# Designing a minibinder against a Flavonifractor phosphoesterase

The target is a phosphoesterase from Flavonifractor, possibly one domain of it.

Target sequence: MKLVLFSDSHGNVANMADVVRLEHPDRVLHMGDLARDAEELARQFPDIPVTYVPGNCDGRRPDLPDERCFTLEGCKILMTHGHTYHVKMGPGAAIRAAREAGAGLLCFGHTHEALCEFQNGLWIVNPGAAGSLVQPTYAVAVLEEGGAVCYLSHI

Starting binder: QIIYESANFVLTATVVRVGNGRELHVRIRRKSDNKKIIALRVPISDKKRLRLLAKVLASLEEKFQ

Co-folded model of the target and the binder:
Amino acid sequence: MKLVLFSDSHGNVANMADVVRLEHPDRVLHMGDLARDAEELARQFPDIPVTYVPGNCDGRRPDLPDERCFTLEGCKILMTHGHTYHVKMGPGAAIRAAREAGAGLLCFGHTHEALCEFQNGLWIVNPGAAGSLVQPTYAVAVLEEGGAVCYLSHI
Amino acid sequence: QIIYESANFVLTATVVRVGNGRELHVRIRRKSDNKKIIALRVPISDKKRLRLLAKVLASLEEKFQ
Repeated sequence: MKLVLFSDSHGNVANMADVVRLEHPDRVLHMGDLARDAEELARQFPDIPVTYVPGNCDGRRPDLPDERCFTLEGCKILMTHGHTYHVKMGPGAAIRAAREAGAGLLCFGHTHEALCEFQNGLWIVNPGAAGSLVQPTYAVAVLEEGGAVCYLSHI
Repeated sequence: QIIYESANFVLTATVVRVGNGRELHVRIRRKSDNKKIIALRVPISDKKRLRLLAKVLASLEEKFQ
């Protein structure tokens, strides 16, 4: 199973659409800023599920959970924008939450700083800002039999 | 320590003792911008993850051919 991970698109749906055409993912995860960009991407690609959470710039979205925890291909995934864990001060609180949940993959955003590391059984991934005017980025997660391999790419 | 270089990537791998076991510490950098795209610390016994990593790297090299 191939996932494409986006965050912080800030109105740039075109960047994400280009990536979806290139990568042909089975699913997209979007970590917020903005959730409406994920909804527009889903409209453009109706055959590809898009899972998303709101960010700090999304305002009130009572219809959306601030985070999601679910399993794909035997890999438990925690996804959050990260502002509720104060990730601008460092990812430590979000990492602890992911480990307490028994996750194999933590996906977050908010910092606009791309990160992709595996240690102690956990992938720690921030895809960076899909909407960056300087260096737009995303991440790919390949899931197989309860394991994952993740990597960063640029748009 | 192993250093592997392809047309598009540089992979560095080191075996590190961690407690009673050994880990493979892998870093992969994209040559075009020298950005780290993967950092992985995995027990050498985790053969499924290492096999999946090899498949992913092969796919990435084909993509940029």

All structures and changes in binding described here are predictions, not measurements.

## Design 1

Would K36L, I37V and I38M hurt how the binder sticks to the target?

Result: No, they are predicted to help, and this design becomes the incumbent, the best so far. In the binder's fourth strand, Leu36 gives up a salt bridge to target Glu117. Val37 keeps its backbone hydrogen bond to target Leu152 and now packs against Tyr151, while Met38 retains target Tyr151 but loses Trp123. These contacts do not explain the gain.

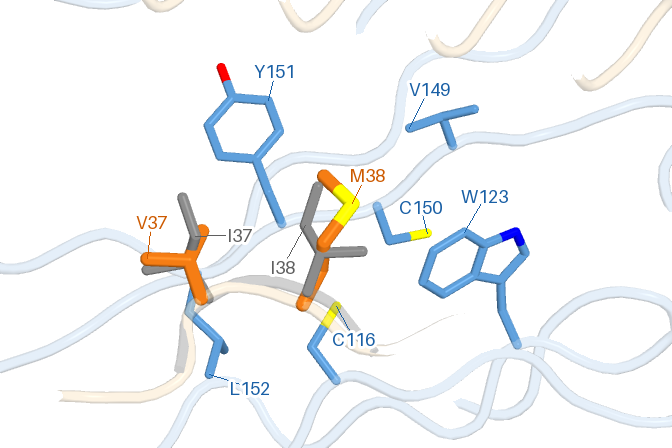
I38M and I37V near target Trp123, Tyr151 and Leu152, with old side chains gray, new ones orange and target residues blue. Throughout, dashed lines are the polar contacts of just the one model drawn; the text counts only contacts that most of the models share.

## Design 2

Might the A39Y, L52K, L53V variant be expected to bind more poorly?

Result: Yes, much poorer binding is expected. No reliable pose emerges. In the incumbent, Ala39 pairs with the backbone of target Cys116 and Phe118, and both helix leucines touch target Val149. Added bulk in the strand or lost hydrophobic packing could be responsible.

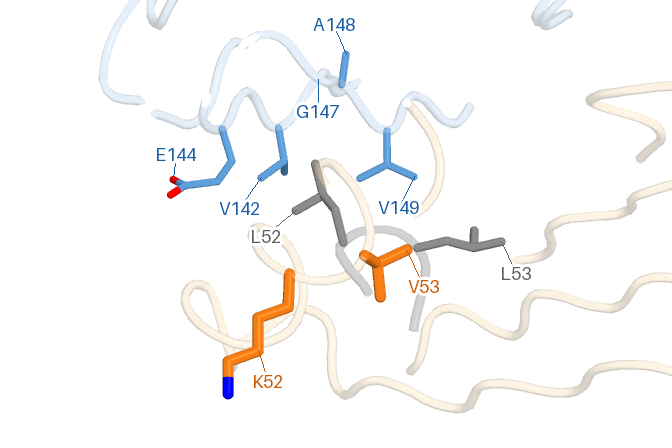
L52K and L53V near target Val142, Glu144 and Val149.

## Design 3

Do D33H and L40I favour binding or disfavour it?

Result: They disfavour it, by prediction. Loop position 33 only brushes the target either way. Ile40 meets target Phe118 and Trp123 as leucine did, but binder Val37 loses target Tyr151. Isoleucine's different branching may disturb the strand's fit.

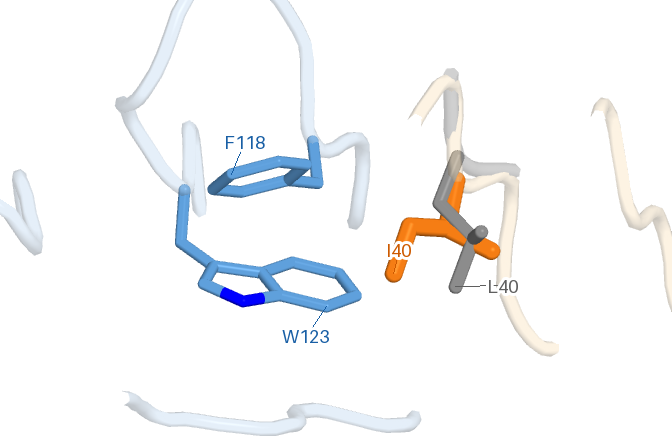
L40I beside target Phe118 and Trp123.

## Design 4

Do D33T, L53R and V56I improve complementarity at the interface?

Result: No, predicted binding worsens sharply. The binder cannot be placed with confidence. Its Leu53 sat against target Val149, and its Val56 against Val142, Val149 and Tyr151. This nonpolar patch may resist a charge or extra bulk.

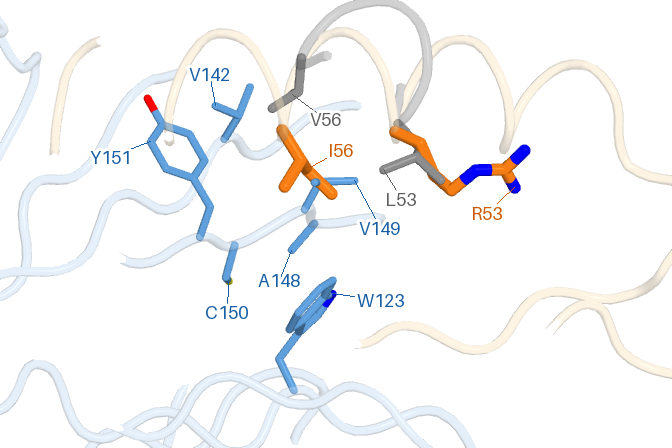
V56I and L53R, overlaid on the earlier pose, near target Val142, Val149 and Tyr151.

## Design 5

Do L40F, R41A and K48Q improve binding, or are they a liability?

Result: They are a large predicted liability. The pose is again uncertain. Phenylalanine might crowd target Phe118 and Trp123, where Leu40 fitted, and alanine removes the side chain that lay against target Gln119. Binder Lys48 had hardly any contact to lose.

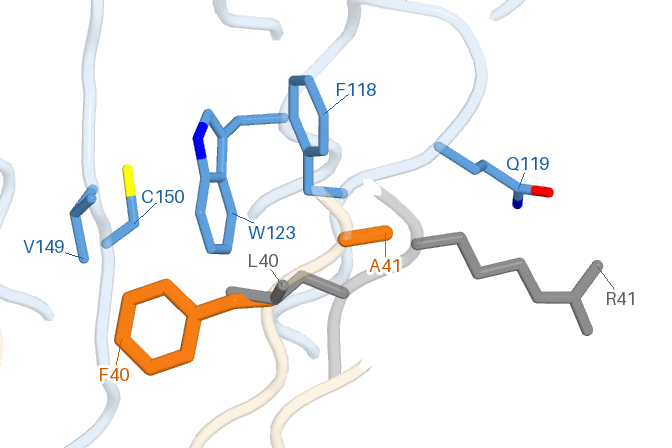
L40F and R41A, overlaid on the earlier pose, near target Phe118, Gln119 and Trp123.

## Design 6

In what direction, if any, would R49M and L52R move binding?

Result: Upward in the prediction, giving a new incumbent. In the helix, Met49 keeps target Phe118 but drops a hydrogen bond to the Ala148 backbone. Arg52 trades some of leucine's packing for hydrogen bonds to the backbone of target Glu144 and Glu145, while touching Gly147 and Val149. Those bonds may outweigh the packing lost at binder Met38 and Leu53, though neither substitution is tested alone.

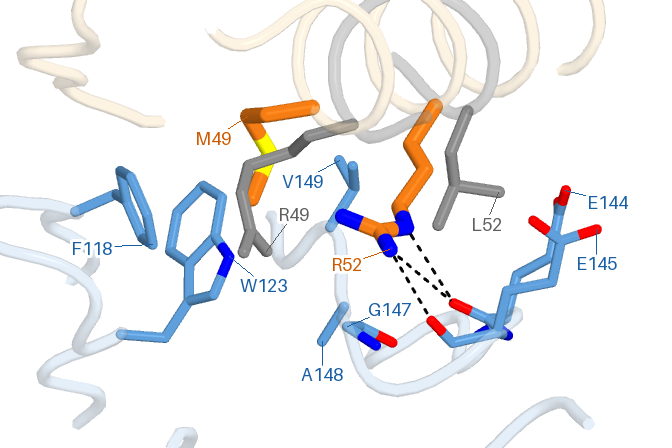
L52R and R49M near target Phe118, Glu144, Glu145 and Val149.

## Design 7

Would L11M, A39E and K47E hurt how the binder sticks?

Result: Yes, they are predicted to hurt badly. Binder positions 11 and 47 make no lasting target contact, but the pose shifts. Glu39 pairs with target Leu152 instead of Cys116 and Phe118, and binder Arg30 loses target His154. This strand alignment may suit the sequence less well.

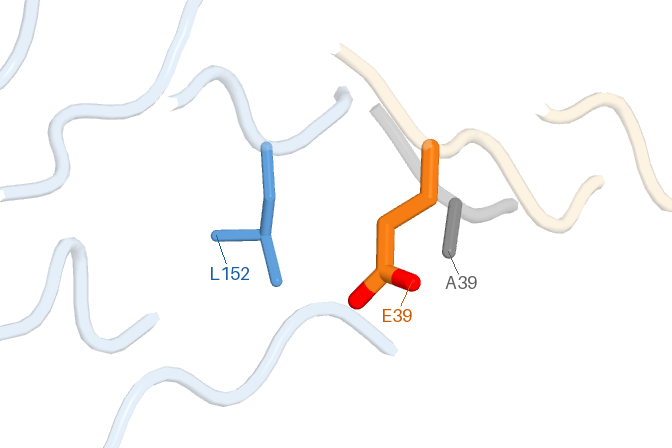
A39E beside target Leu152, with the old binder overlaid on the new pose.

## Design 8

Might the E23K, K35H, L60M variant be expected to bind more poorly?

Result: Yes, poorer binding is expected. Lys23 gains a hydrogen bond to target Asn120, His35 grazes target Leu152 instead of Gln135, and Met60 keeps target Tyr151. That tyrosine loses binder Val37 but gains a hydrogen bond from binder Lys63, leaving no clear cause.

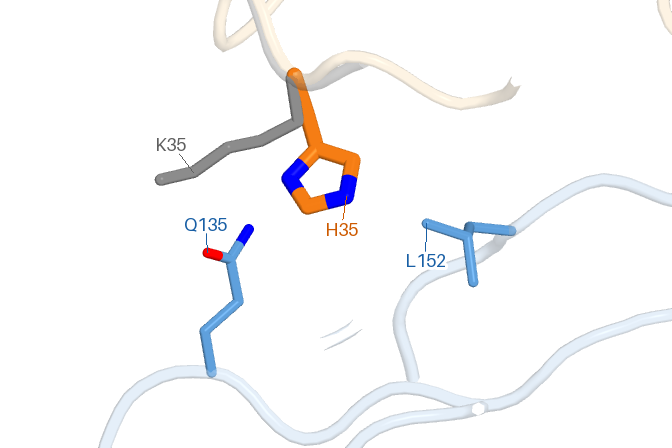
K35H near target Gln135 and Leu152.

## Design 9

Do K35H and V42M favour binding or disfavour it?

Result: The prediction is unfavourable. His35 again makes only glancing contact. Val42 rested against target Phe118, which Met42 scarcely reaches, so a compact side chain may fit better here.

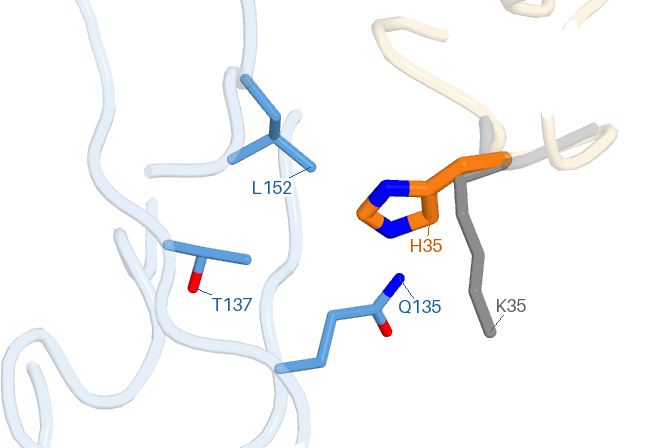
K35H near target Gln135, Thr137 and Leu152.

## Design 10

Do A39V, K48F and V56A improve complementarity?

Result: No, modelled binding worsens greatly. Val39 preserves the backbone pairing and adds contact with target Glu117, while Phe48 finds no steady partner. Ala56 loses target Val142 and Tyr151 and only skims Val149. Despite gains elsewhere, underfilling this hydrophobic patch is a plausible cause.

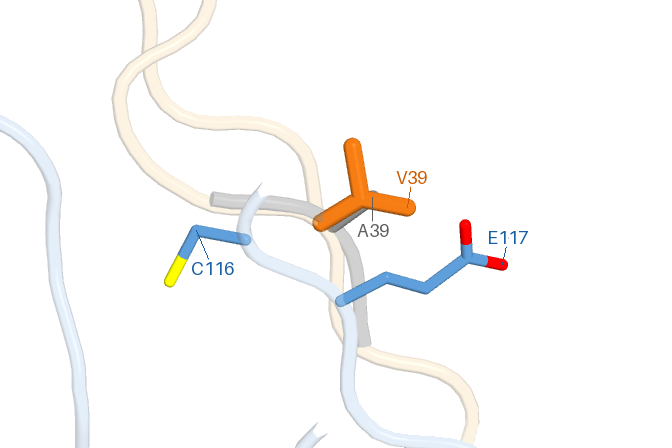
A39V beside target Cys116 and Glu117.

## Design 11

Do M38I and R41Y improve binding, or are they a liability?

Result: They are a serious liability in the model. Ile38 adds target Tyr151 to its Trp123 contact, and Tyr41 keeps the backbone bond to target Phe118 while packing against Glu117 and Gln119. However, binder Arg30 loses its hydrogen bond to target His154, and binder Val37 loses Tyr151. Removing a positive charge near target Glu117 may also cost something.

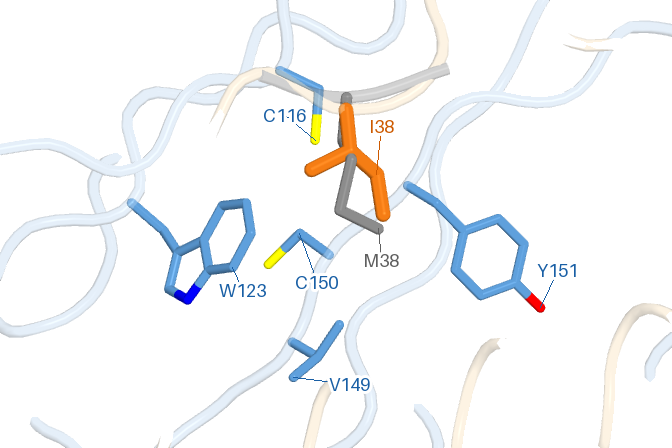
M38I near target Trp123 and Tyr151.

## Design 12

Which way, if any, would E23K, K35H and L53V move binding?

Result: Upward, by prediction, so this becomes the incumbent. The pose shifts. Lys23, replacing a glutamate with no steady contact, forms a salt bridge with target Glu117 and hydrogen bonds to Gln119 and the Phe118 backbone. His35 now engages target His154 and Ile155, and Val53 packs against target Val149, which leucine had nearly left. Binder Leu36 and Val37 bond to the backbone of target His154 and Ser153, while binder Arg30 loses His154.

All three substitutions appear in earlier, poorer designs, so their value seems to depend on the combination and pose.

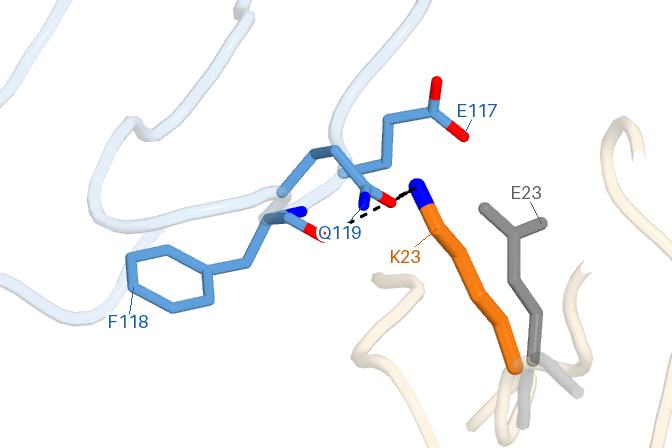
E23K near target Glu117, Phe118 and Gln119, with the old binder overlaid on the new pose.

## Design 13

Would A39E and K48E hurt how the binder sticks?

Result: No, little real effect is predicted, and the incumbent stays. Glu39 keeps alanine's bond to target Leu152, which uses only backbone atoms. Glu48, replacing an unengaged lysine, approaches the like charge of target Glu145 without evident net cost.

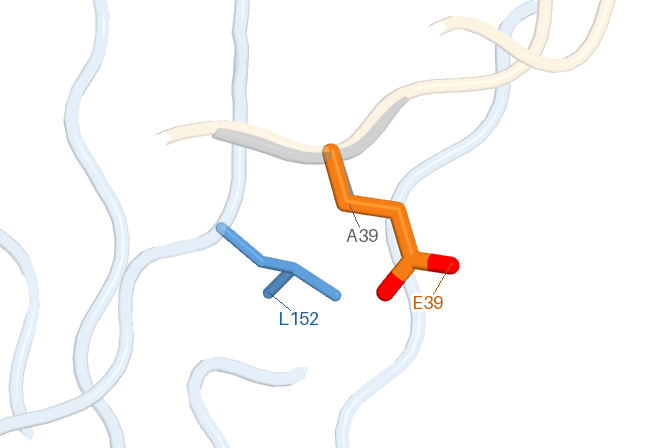
A39E beside target Leu152.

## Design 14

Might the E5D, L11M, A39E variant be expected to bind more poorly?

Result: Yes, it should bind less well. Glu39 still pairs with target Leu152, and binder Val56 exchanges target Val142 for Tyr151. Positions 5 and 11 lack steady target contacts, so any effect of theirs may pass through the binder's fold.

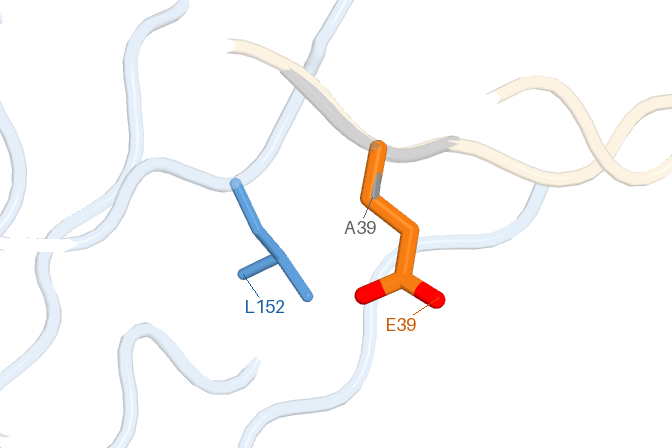
A39E next to target Leu152.

## Design 15

Do I2Q, A39E and L60M favour binding or disfavour it?

Result: They strongly disfavour predicted binding. Position 2 stays off the interface and Glu39 keeps its backbone bond, but Met60 loses leucine's contact with target Tyr151. Flexible methionine may hold this end of the helix less securely.

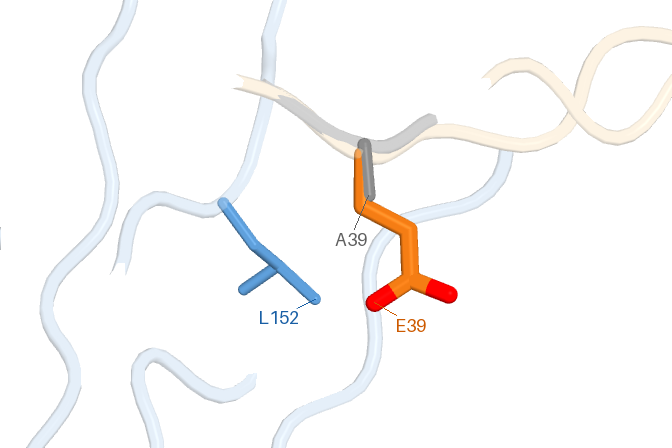
A39E alongside target Leu152.

## Design 16

Do I2Q, L11M and A39E improve complementarity?

Result: No, computed binding worsens. Glu39 retains target Leu152 and the other two positions remain out of contact, so the interface offers no explanation. The drop is smaller than in Design 15, consistent with Leu60 being worth keeping.

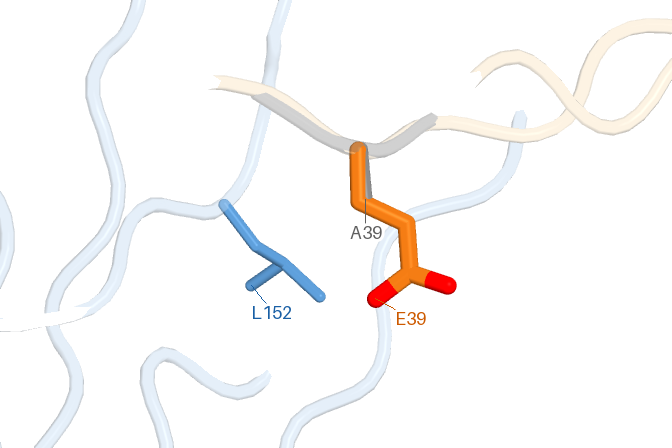
A39E with target Leu152.

## What this target wants from a binder

Design 12 is the best overall, predicted to bind far better than the start, with a confidently modelled interface. It carries E23K, K35H, K36L, I37V, I38M, R49M, L52R and L53V.

Final binder: QIIYESANFVLTATVVRVGNGRKLHVRIRRKSDNHLVMALRVPISDKKMLRRVAKVLASLEEKFQ

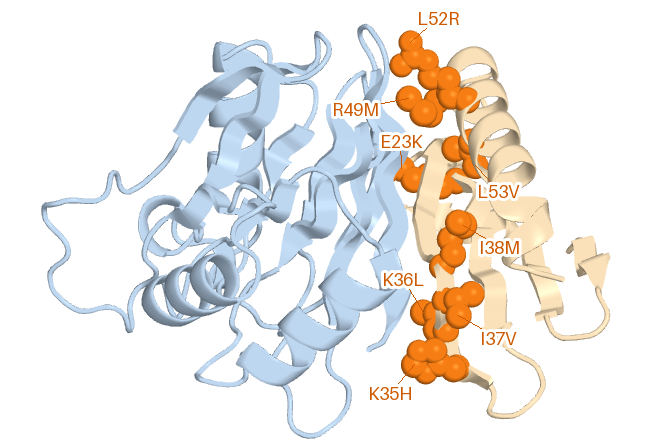
The final complex, with the target pale blue, the binder pale orange and side chains that differ from the start as orange spheres.

The predictions favour a binder strand, positions 35 to 41, that hydrogen-bonds to the target backbone at Leu152 to His154 and at Cys116 and Phe118. They also favour hydrophobic cover: binder Leu40, Val42, Pro43 and Met49 over target Phe118 and Trp123, and binder Met38, Val53, Val56 and Leu60 over target Val142, Val149 and Tyr151.

Positive side chains suit the acidic surroundings. Binder Lys23 and Arg41 pair with target Glu117, binder Lys55 with target Glu144, and binder Lys63 with target Glu23.

The predictions discourage designs that reshape binder Leu40, Val42, Val56 or Leu60, replace Arg41, put a charge at 53, or alter Ile2 or Leu11 away from the interface. Because substitutions always come in groups, each of these warnings is an inference.